# Fitting a nanobody to a bS18 alanine N-acetyltransferase

A site that mixes exposed backbone, aromatic rings and charges of both signs makes competing demands on a binder. Nonpolar surface has to be covered without stranding polar groups, and side chains have to fit without pushing backbone hydrogen bonds apart. The [ribosomal protein bS18]-alanine N-acetyltransferase of Monoglobus pectinilyticus posed this problem to a nanobody of 125 residues. All structures and binding outcomes described here were computed, and none was measured.

Target sequence: MDMIFKPMDESHIDRLLKIEEKCFLGDSWTRLMFESEVKNKISSFIVALSNDEEAILGYCCVWFIADFAEITNIAVSPEFWRQGIGKTILYYIIEKSKKNKCKYINLEVKSTNIAAISLYEKMGFVSVGQRKKYYKDNSDAILMTKDL

Starting nanobody: QVQLVETGGGLVQAGGSLRLSCAASGRTFGIKAMAWFRQAPGTEREFVALIFRLGRTAYADSVKGRFVISRDNDKNMAYLQMNSLKSEDTAIYYCGALVPRGGNEGVLAGSKLYWGQGTQVTVSS

This is the structural model for those sequences.
């Protein structure tokens, strides 16, 4: 699937909020959180758009701090799941992190999200720790990192 | 829900020092990192310093050697010791907390970012 990557701006926020609610169920970013990332100098927030720019396929927010990248948000719109969009977005952010001379890239993922963990392992991420019973449903947060 | 309250701002002469404090309350158990950002009039919010729960730190180049971030995990506090202050350090200083969050099918990763209301630091020449 062809897609266009663009910096997030305020015109995207309404659509992003809808995707957030479907993906994060009661733990979504608020409008103010998206707005603050537009203004955040260390933040690289990208949206993956269809070629006609009518649909947001997915998005990623990453912080570039000193020599590392911290993925703060990454999701695929539910109507576009299982089409390789998540892998494409992750590859894009990995390459952008290399261009920003980051030495490693970090993320955290729910221990029960087996599909996402499998994707991260295939992309060269490794588990480096966990936060036990971190989420409301008592599942763990798995800390993963990739050397770049 | 995490709430952040900054204190310790004020007016100080160039070359002086201030110590900022940030108190976190609410669901603070999972805060993986606390950070300080600042914003001067007419500029974007810029990164100052970050400290992870286990103590690893990172600093913006403009403050290295002058500012020290620390945290007390038991009290859910972060501190920013600001030394050798310059007029360029004048800004509103915001505390931030980075909290991992989970997602369901199709969600790859995420954290929630919480901000405080900010505290003004003014450095006079």
């Amino acid at each position: 699937m062809d897609m266009i990557f663009k910096p997030m701006d305020e015109s995207h926020i309404d659509r992003l909020l809808k995707i957030e609610e479907k993906c994060f169920l009661g733990d979504s970013w608020t409008r103010l959180m998206f707005e603050s990332e537009v203004k955040n100098k260390i933040s690289s927030f990208i949206v993956a758009l269809s070629n006609d720019e009518e649909a947001i396929l997915g998005y990623c927010c990453v912080w570039f701090i000193a020599d590392f990248a911290e993925i703060t948000n990454i999701a695929v719109s539910p109507e576009f799941w299982r089409q390789g969009i998540g892998k494409t977005i992750l590859y894009y952010i990995i390459e952008k992190s290399k261009k920003n001379k980051c030495k490693y890239i970090n993320l955290e993922v729910k221990s029960t999200n087996i599909a996402a963990i499998s994707l991260y392992e295939k992309m060269g991420f490794v588990s480096v720790g966990q936060r036990k019973k971190y989420y409301k449903d008592n599942s763990d947060a798995i800390l993963m990192t990739k050397d770049l | 829900q995490v709430q952040l309250v900054e204190t310790g701002g004020g007016l100080v002469q160039a070359g002086g020092s201030l110590r900022l404090s940030c108190a976190a309350s609410g669901r603070t158990f999972g805060i993986k990192a606390m950070a300080w950002f600042r914003q001067a009039p007419g500029t974007e919010r810029e990164f100052v310093a970050l400290i992870f729960r286990l103590g690893r730190t990172a600093y913006a180049d403009s403050v290295k050697g002058r500012f020290v971030i620390s945290r007390d995990n038991d009290k859910n506090m972060a501190y920013l010791q600001m030394n050798s202050l310059k007029s360029e350090d004048t800004a509103i200083y915001y505390c931030g907390a980075l909290v991992p969050r989970g997602g369901n099918e199709g969600v790859l990763a995420g954290s929630k970012l919480y901000w405080g209301q900010g505290t003004q630091v003014t450095v006079s020449s």

Residues are numbered sequentially along each chain, not by an antibody scheme. At the start, CDR3 ran alongside target T72, I74 and V76, pairing backbone with backbone, while CDR1 met target Y134 and CDR2 met target F68. Each design changed the best nanobody so far, called the template, and was compared with it.

## 1. K32R and A109F

Together, K32R and A109F were predicted to be harmless but no help, and the template stayed. In CDR1, arginine kept the lysine's salt bridge to target E70 and added one to E108. In CDR3, phenylalanine retained the backbone hydrogen bond to target I74 and packed against I71, T72 and E108. Binder G106, however, lost its backbone bond to target V76, so gains and losses may have cancelled.

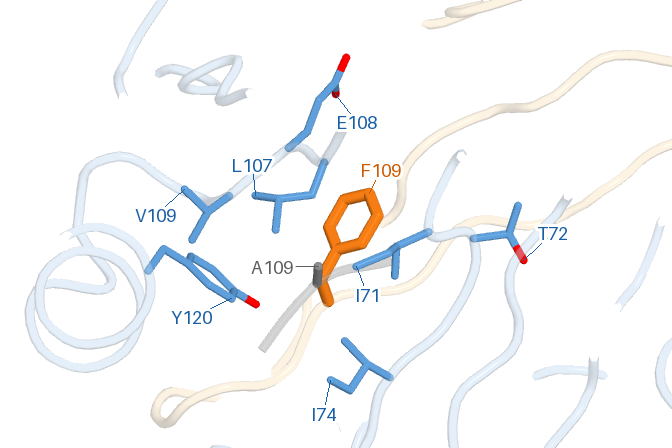
A109F near target I71, T72, I74 and E108, with the old side chain gray, the new one orange and target residues blue. Throughout, dashed lines are the polar contacts of just the one model drawn; the text follows the consensus of the predictions, so the two can differ.

## 2. R101Y and G110P

The CDR3 changes R101Y and G110P gave a far poorer predicted binder and were dropped. The arginine had formed a salt bridge with target E20, bonded to the D27 backbone and lain against F24, D27 and W29. Tyrosine kept only the packing on D27. Proline pressed on target F24, where glycine had made little contact of any kind, and the backbone bond of binder A109 shifted from target I74 to N73. Either the lost charge or a distorted loop could have been responsible.

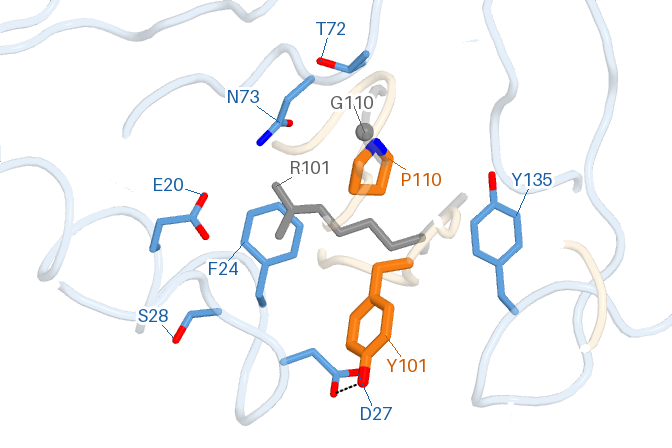
R101Y and G110P among target E20, F24, D27 and N73.

## 3. A58F and G103W

With A58F in CDR2 and G103W in CDR3, the design ranked lower and was set aside. Phenylalanine extended the alanine's contact with target F68 to I65, and tryptophan covered target F24 and V109 from a position that had only grazed the surface. Binder G106 lost its backbone bond to target V76. The added bulk may have cost more in loop fit than it repaid in packing.

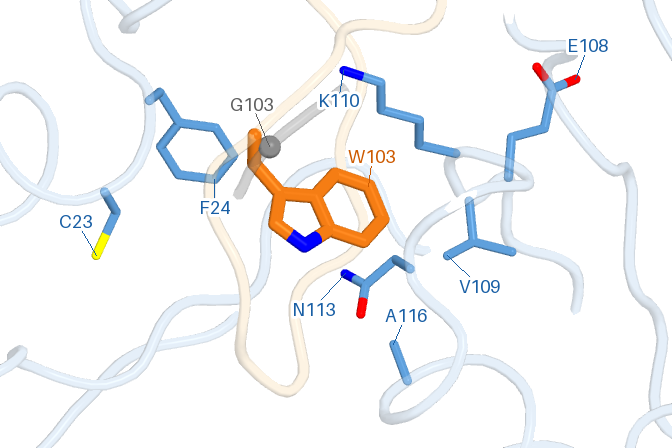
G103W beside target C23, F24, V109 and K110.

## 4. R27H and F29L

R27H and F29L, both in CDR1, left predicted affinity about the same and were not adopted. Histidine removed a positive charge from the vicinity of target K136, while leucine gave up the phenylalanine's packing on target Y134. Relief of repulsion may have balanced the lost contact, or neither may have mattered much.

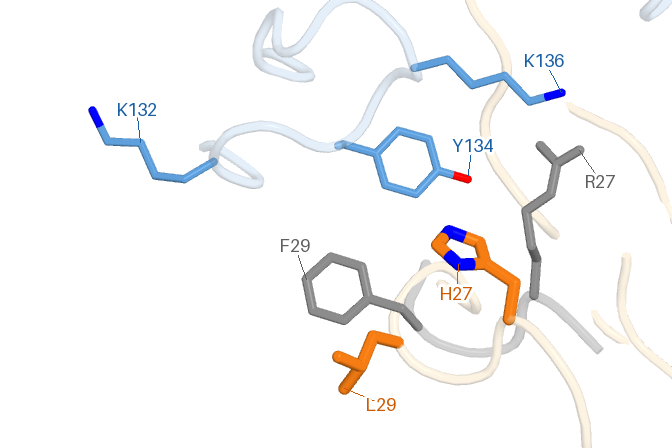
F29L and R27H near target K132, Y134 and K136.

## 5. E105Q

E105Q ranked about level with the template, which was retained. This CDR3 glutamate had packed on target W81 and formed a salt bridge with R82, whereas the neutral amide only brushed W81 and N113. Backbone bonds from binder G106 and L108 to target V76 and I74 also disappeared. The contacts did not explain why these losses cost so little.

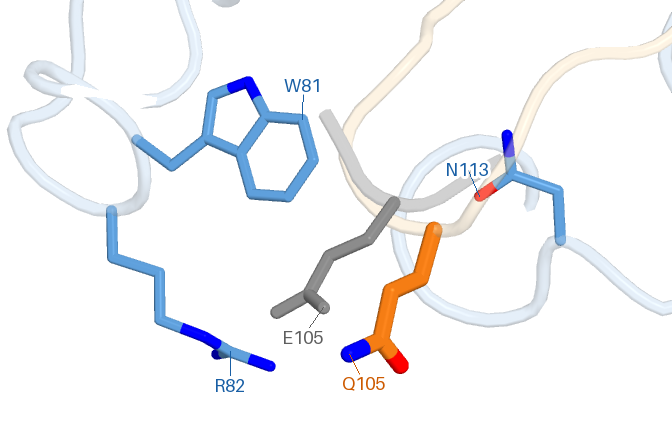
E105Q with target W81, R82 and N113.

## 6. R53W

R53W was expected to enhance affinity, and this design became the template. The CDR2 arginine had sat close to another positive charge, target R131. Tryptophan packed against that residue instead, plausibly replacing repulsion with the attraction between an aromatic ring and a cation. CDR3 also adjusted, gaining hydrogen bonds to target N113 and I114 while losing contacts with C23, W29 and W81.

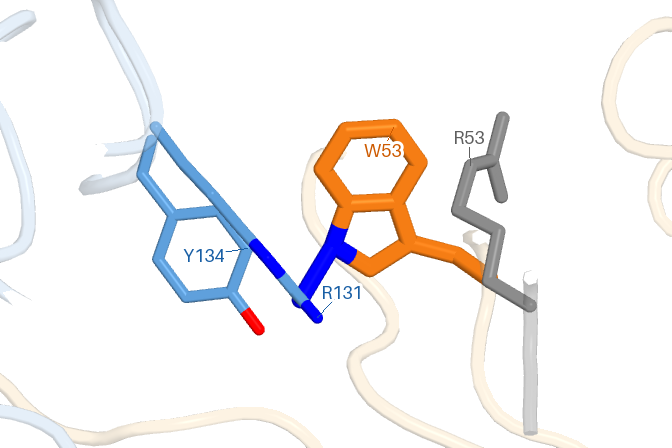
R53W next to target R131 and Y134.

## 7. K32R and A109V

A design carrying K32R and A109V was predicted to bind more tightly and became the template. Where lysine had formed a salt bridge only with target E70, arginine bridged E70 and E108 and bonded to the I71 backbone, while its own backbone bonded to Y134. The alanine had rested on target F24; valine packed along I71, T72 and N73 and paired with the I74 backbone. A β-branched residue suits such strand-like pairing, although this comparison could not divide the credit.

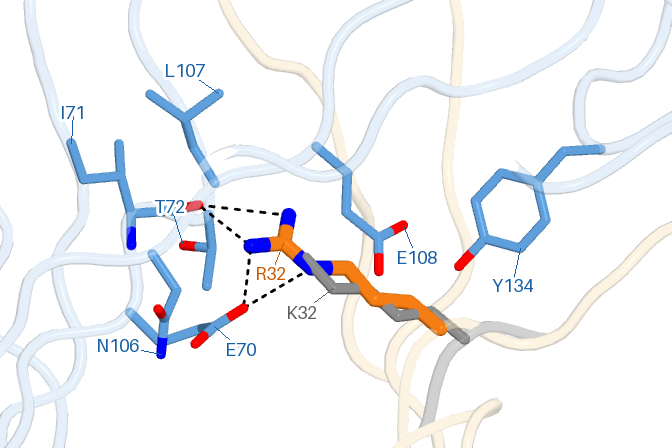
K32R among target E70, I71, E108 and Y134.

## 8. R27H and F52S

The pair R27H and F52S was predicted to be harmful and was discarded. Neither new residue held a lasting contact. The CDR2 phenylalanine had covered target F68 and E70, and the salt bridge from binder R56 to target E70 vanished too. Since R27H had been tolerated in design 4, removal of the ring was the likelier cause.

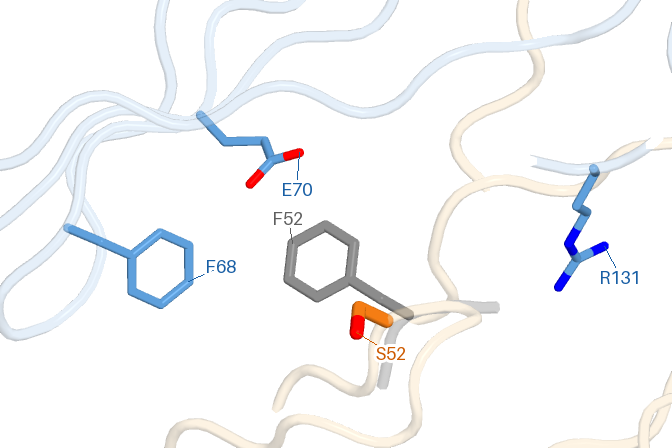
F52S facing target F68, E70 and R131.

## 9. L54Y

L54Y made no appreciable difference to the ranking and was not carried forward. Tyrosine at this CDR2 position lay on target L143, as leucine had. Binder W53 gained contacts with target E108, and binder R56 traded its salt bridge to target E70 for a hydrogen bond to Y104, apparently an even exchange.

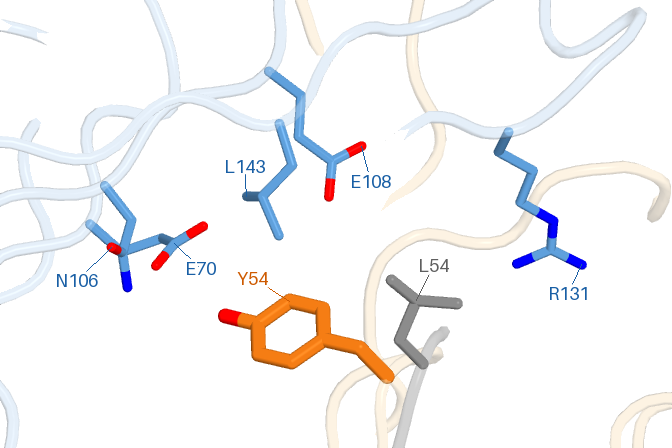
L54Y near target E108, R131 and L143.

## 10. L54M and G110P

Combining L54M with G110P was expected to reduce affinity, so the template stood. Methionine lay against target R131 in place of L143, and proline met target Y135. Binder R101 lost its packing on target W29, and binder R56 its salt bridge to target E70. Proline, which restricts the backbone, had now appeared in two poorer designs, though never alone.

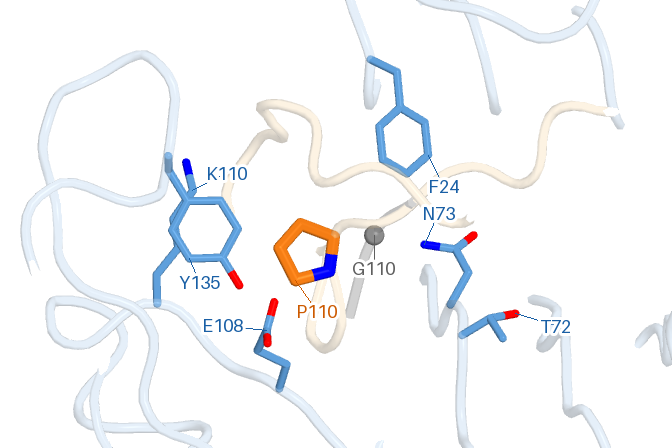
G110P among target F24, T72, N73 and Y135.

## 11. G110N

On its own, G110N ranked far lower and was rejected. Glycine had only skimmed target F24, T72 and N73. Asparagine packed on F24, but binder R101 lost its contacts with target W29 and N73. This suggested that glycine supplied space or backbone freedom that the rest of CDR3 needed.

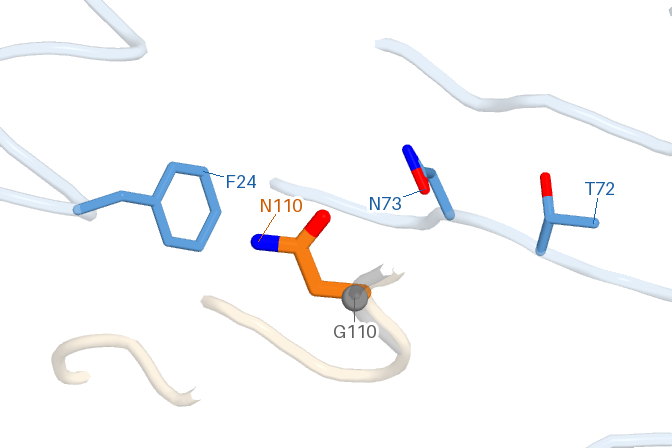
G110N beside target F24, T72 and N73.

## 12. W53R and V109G

With W53R and V109G, the nanobody was predicted to bind far more weakly, and neither change was kept. Arginine again placed a positive charge beside target R131. Glycine preserved the backbone bond to target I74 but lost the valine's packing on I71, T72 and N73, and binder R32 lost hydrogen bonds to target I71 and Y134. Renewed repulsion and poorer packing probably both contributed.

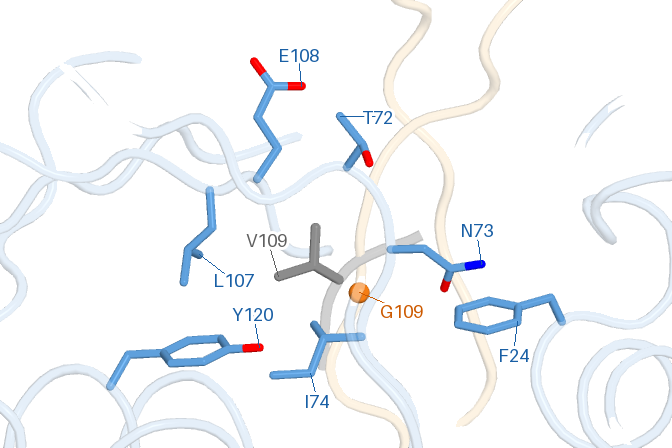
V109G near target T72, N73 and I74.

## 13. V109F

V109F produced a poorer predicted binder, so valine remained. The ring kept contact with target I71 and T72 and reached E108 instead of N73, with the I74 backbone bond intact. Binder S111 lost a hydrogen bond to target N73, and binder Y114 left target M33. Phenylalanine seemed to fit here, but less comfortably than the compact valine.

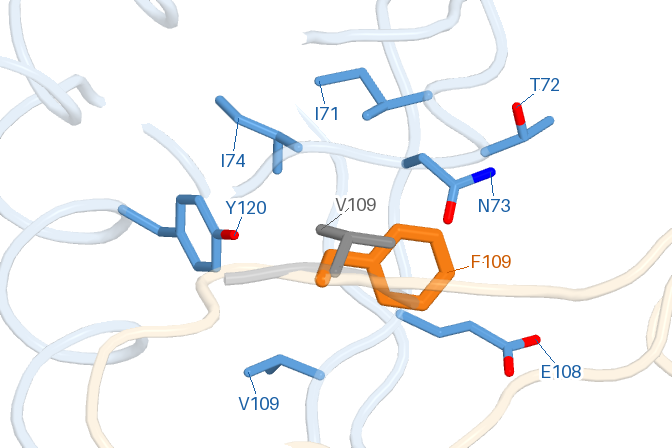
V109F against target I71, T72, N73 and E108.

## 14. R27M and G110L

R27M with G110L was predicted to be very harmful and was not retained. Methionine removed the like charge near target K136 but found no stable partner. Leucine touched target F24, K110 and Y135, while binder R101 again lost target W29 and N73. The resemblance to G110N pointed to position 110 as the main cause.

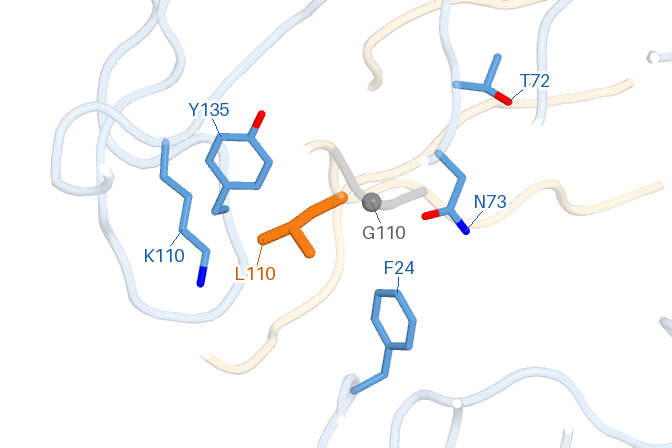
G110L among target F24, K110 and Y135.

## 15. G110H

G110H was expected to reduce affinity greatly, and the template kept its glycine. Histidine packed on target F24, while the neighbouring binder S111 lost hydrogen bonds to target N73 and the T72 backbone. As with asparagine, a new side chain apparently gained its contact at the expense of the surrounding polar network.

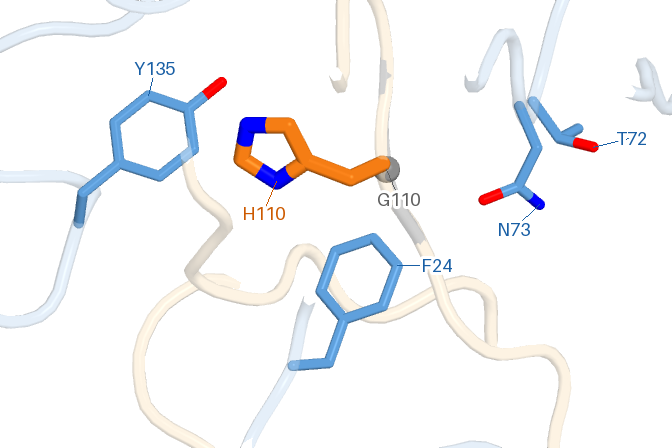
G110H with target F24, T72, N73 and Y135.

## 16. R32Y

The R32Y design ranked lower and was passed over. Tyrosine still packed on target E70 and E108 and donated a hydrogen bond to E70, but the salt bridges and the bonds to target I71 and Y134 were gone. A neutral phenol was presumably a poorer match than a guanidinium group for these carboxylates.

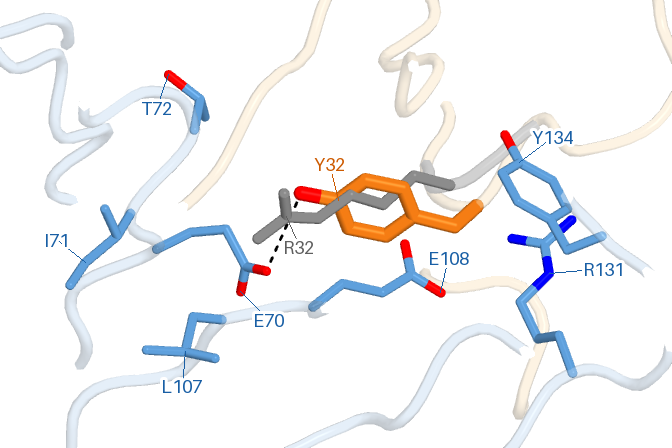
R32Y facing target E70, I71, E108 and Y134.

## 17. R32N and R101Y

R32N and R101Y together gave a much poorer predicted binder, and both arginines stayed. Asparagine kept only the backbone bond to target Y134. Tyrosine hydrogen-bonded to target E20 and packed on F24 and D27, but lacked the salt bridge and the contacts with W29 and N73. Each change withdrew a positive charge from an acidic patch, and their costs could not be separated.

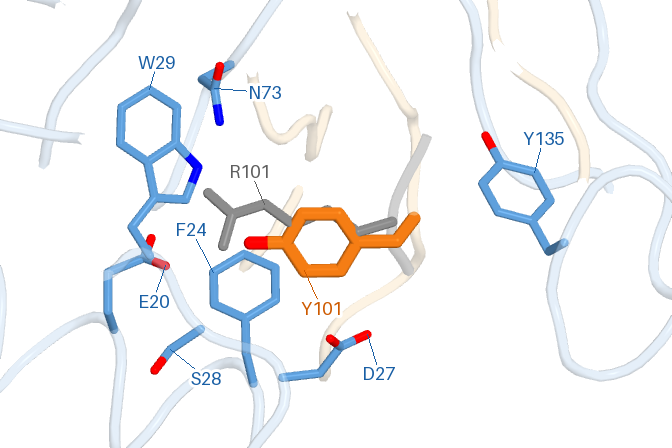
R101Y among target E20, F24, D27 and W29.

## 18. A58G and G102D

A58G and G102D were jointly predicted to be helpful and entered the template. In CDR2, glycine gave up the alanine's contact with target F68, while binder L50 gained packing on target I65. In CDR3, aspartate turned a glancing contact with target K110 into packing and a salt bridge, despite the like charge of target D137 nearby. That ion pair was a plausible source of the gain, but neither change was tested alone.

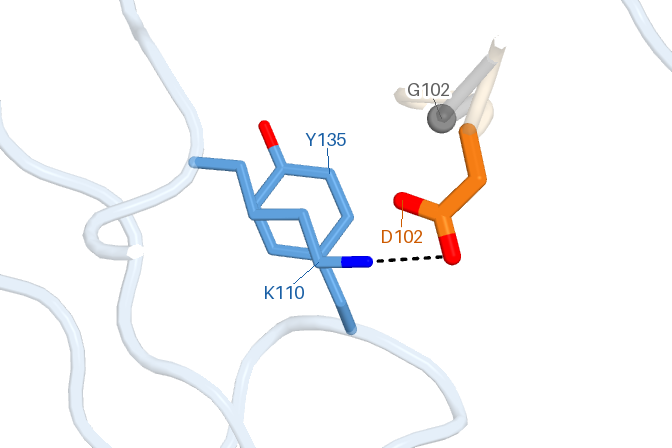
G102D beside target K110 and Y135.

## The final design and what the target favored

Design 18 was the best overall and ranked far higher than the start, with a confidently predicted interface. It carried K32R, R53W, A58G, G102D and A109V.

Final nanobody: QVQLVETGGGLVQAGGSLRLSCAASGRTFGIRAMAWFRQAPGTEREFVALIFWLGRTGYADSVKGRFVISRDNDKNMAYLQMNSLKSEDTAIYYCGALVPRDGNEGVLVGSKLYWGQGTQVTVSS

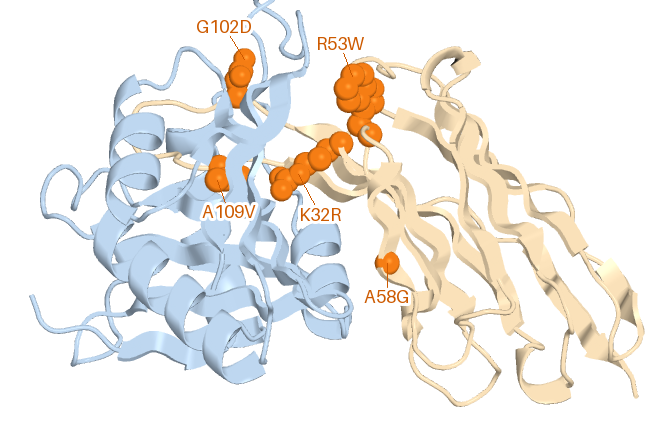
The final complex, with the target pale blue, the binder pale orange and side chains that differ from the start as orange spheres.

The predictions favored a CDR3 that lay closely along the target strand from T72 to V76, held by the backbones of binder G106, L108, V109 and S111. Within that stretch they favored a compact, branched side chain at 109 and glycine at 110. Around it they favored complementary charges: binder R32 at target E70 and E108, binder R101 at target E20 and, more tentatively, binder D102 at target K110. The evidence for 101 and 102 came only from paired changes. In CDR2, aromatic residues were preferred, with tryptophan at 53 against target R131 and probably phenylalanine at 52 against target F68. Binder positions 27, 29, 54 and 105 each tolerated at least one substitution.

The predictions disfavored arginine facing target R131, neutral replacements for the arginines at the acidic patches, and every side chain tried at binder position 110. Added bulk often made new contacts in designs that nevertheless ranked lower, apparently because it disturbed the hydrogen bonds holding CDR3 against the target.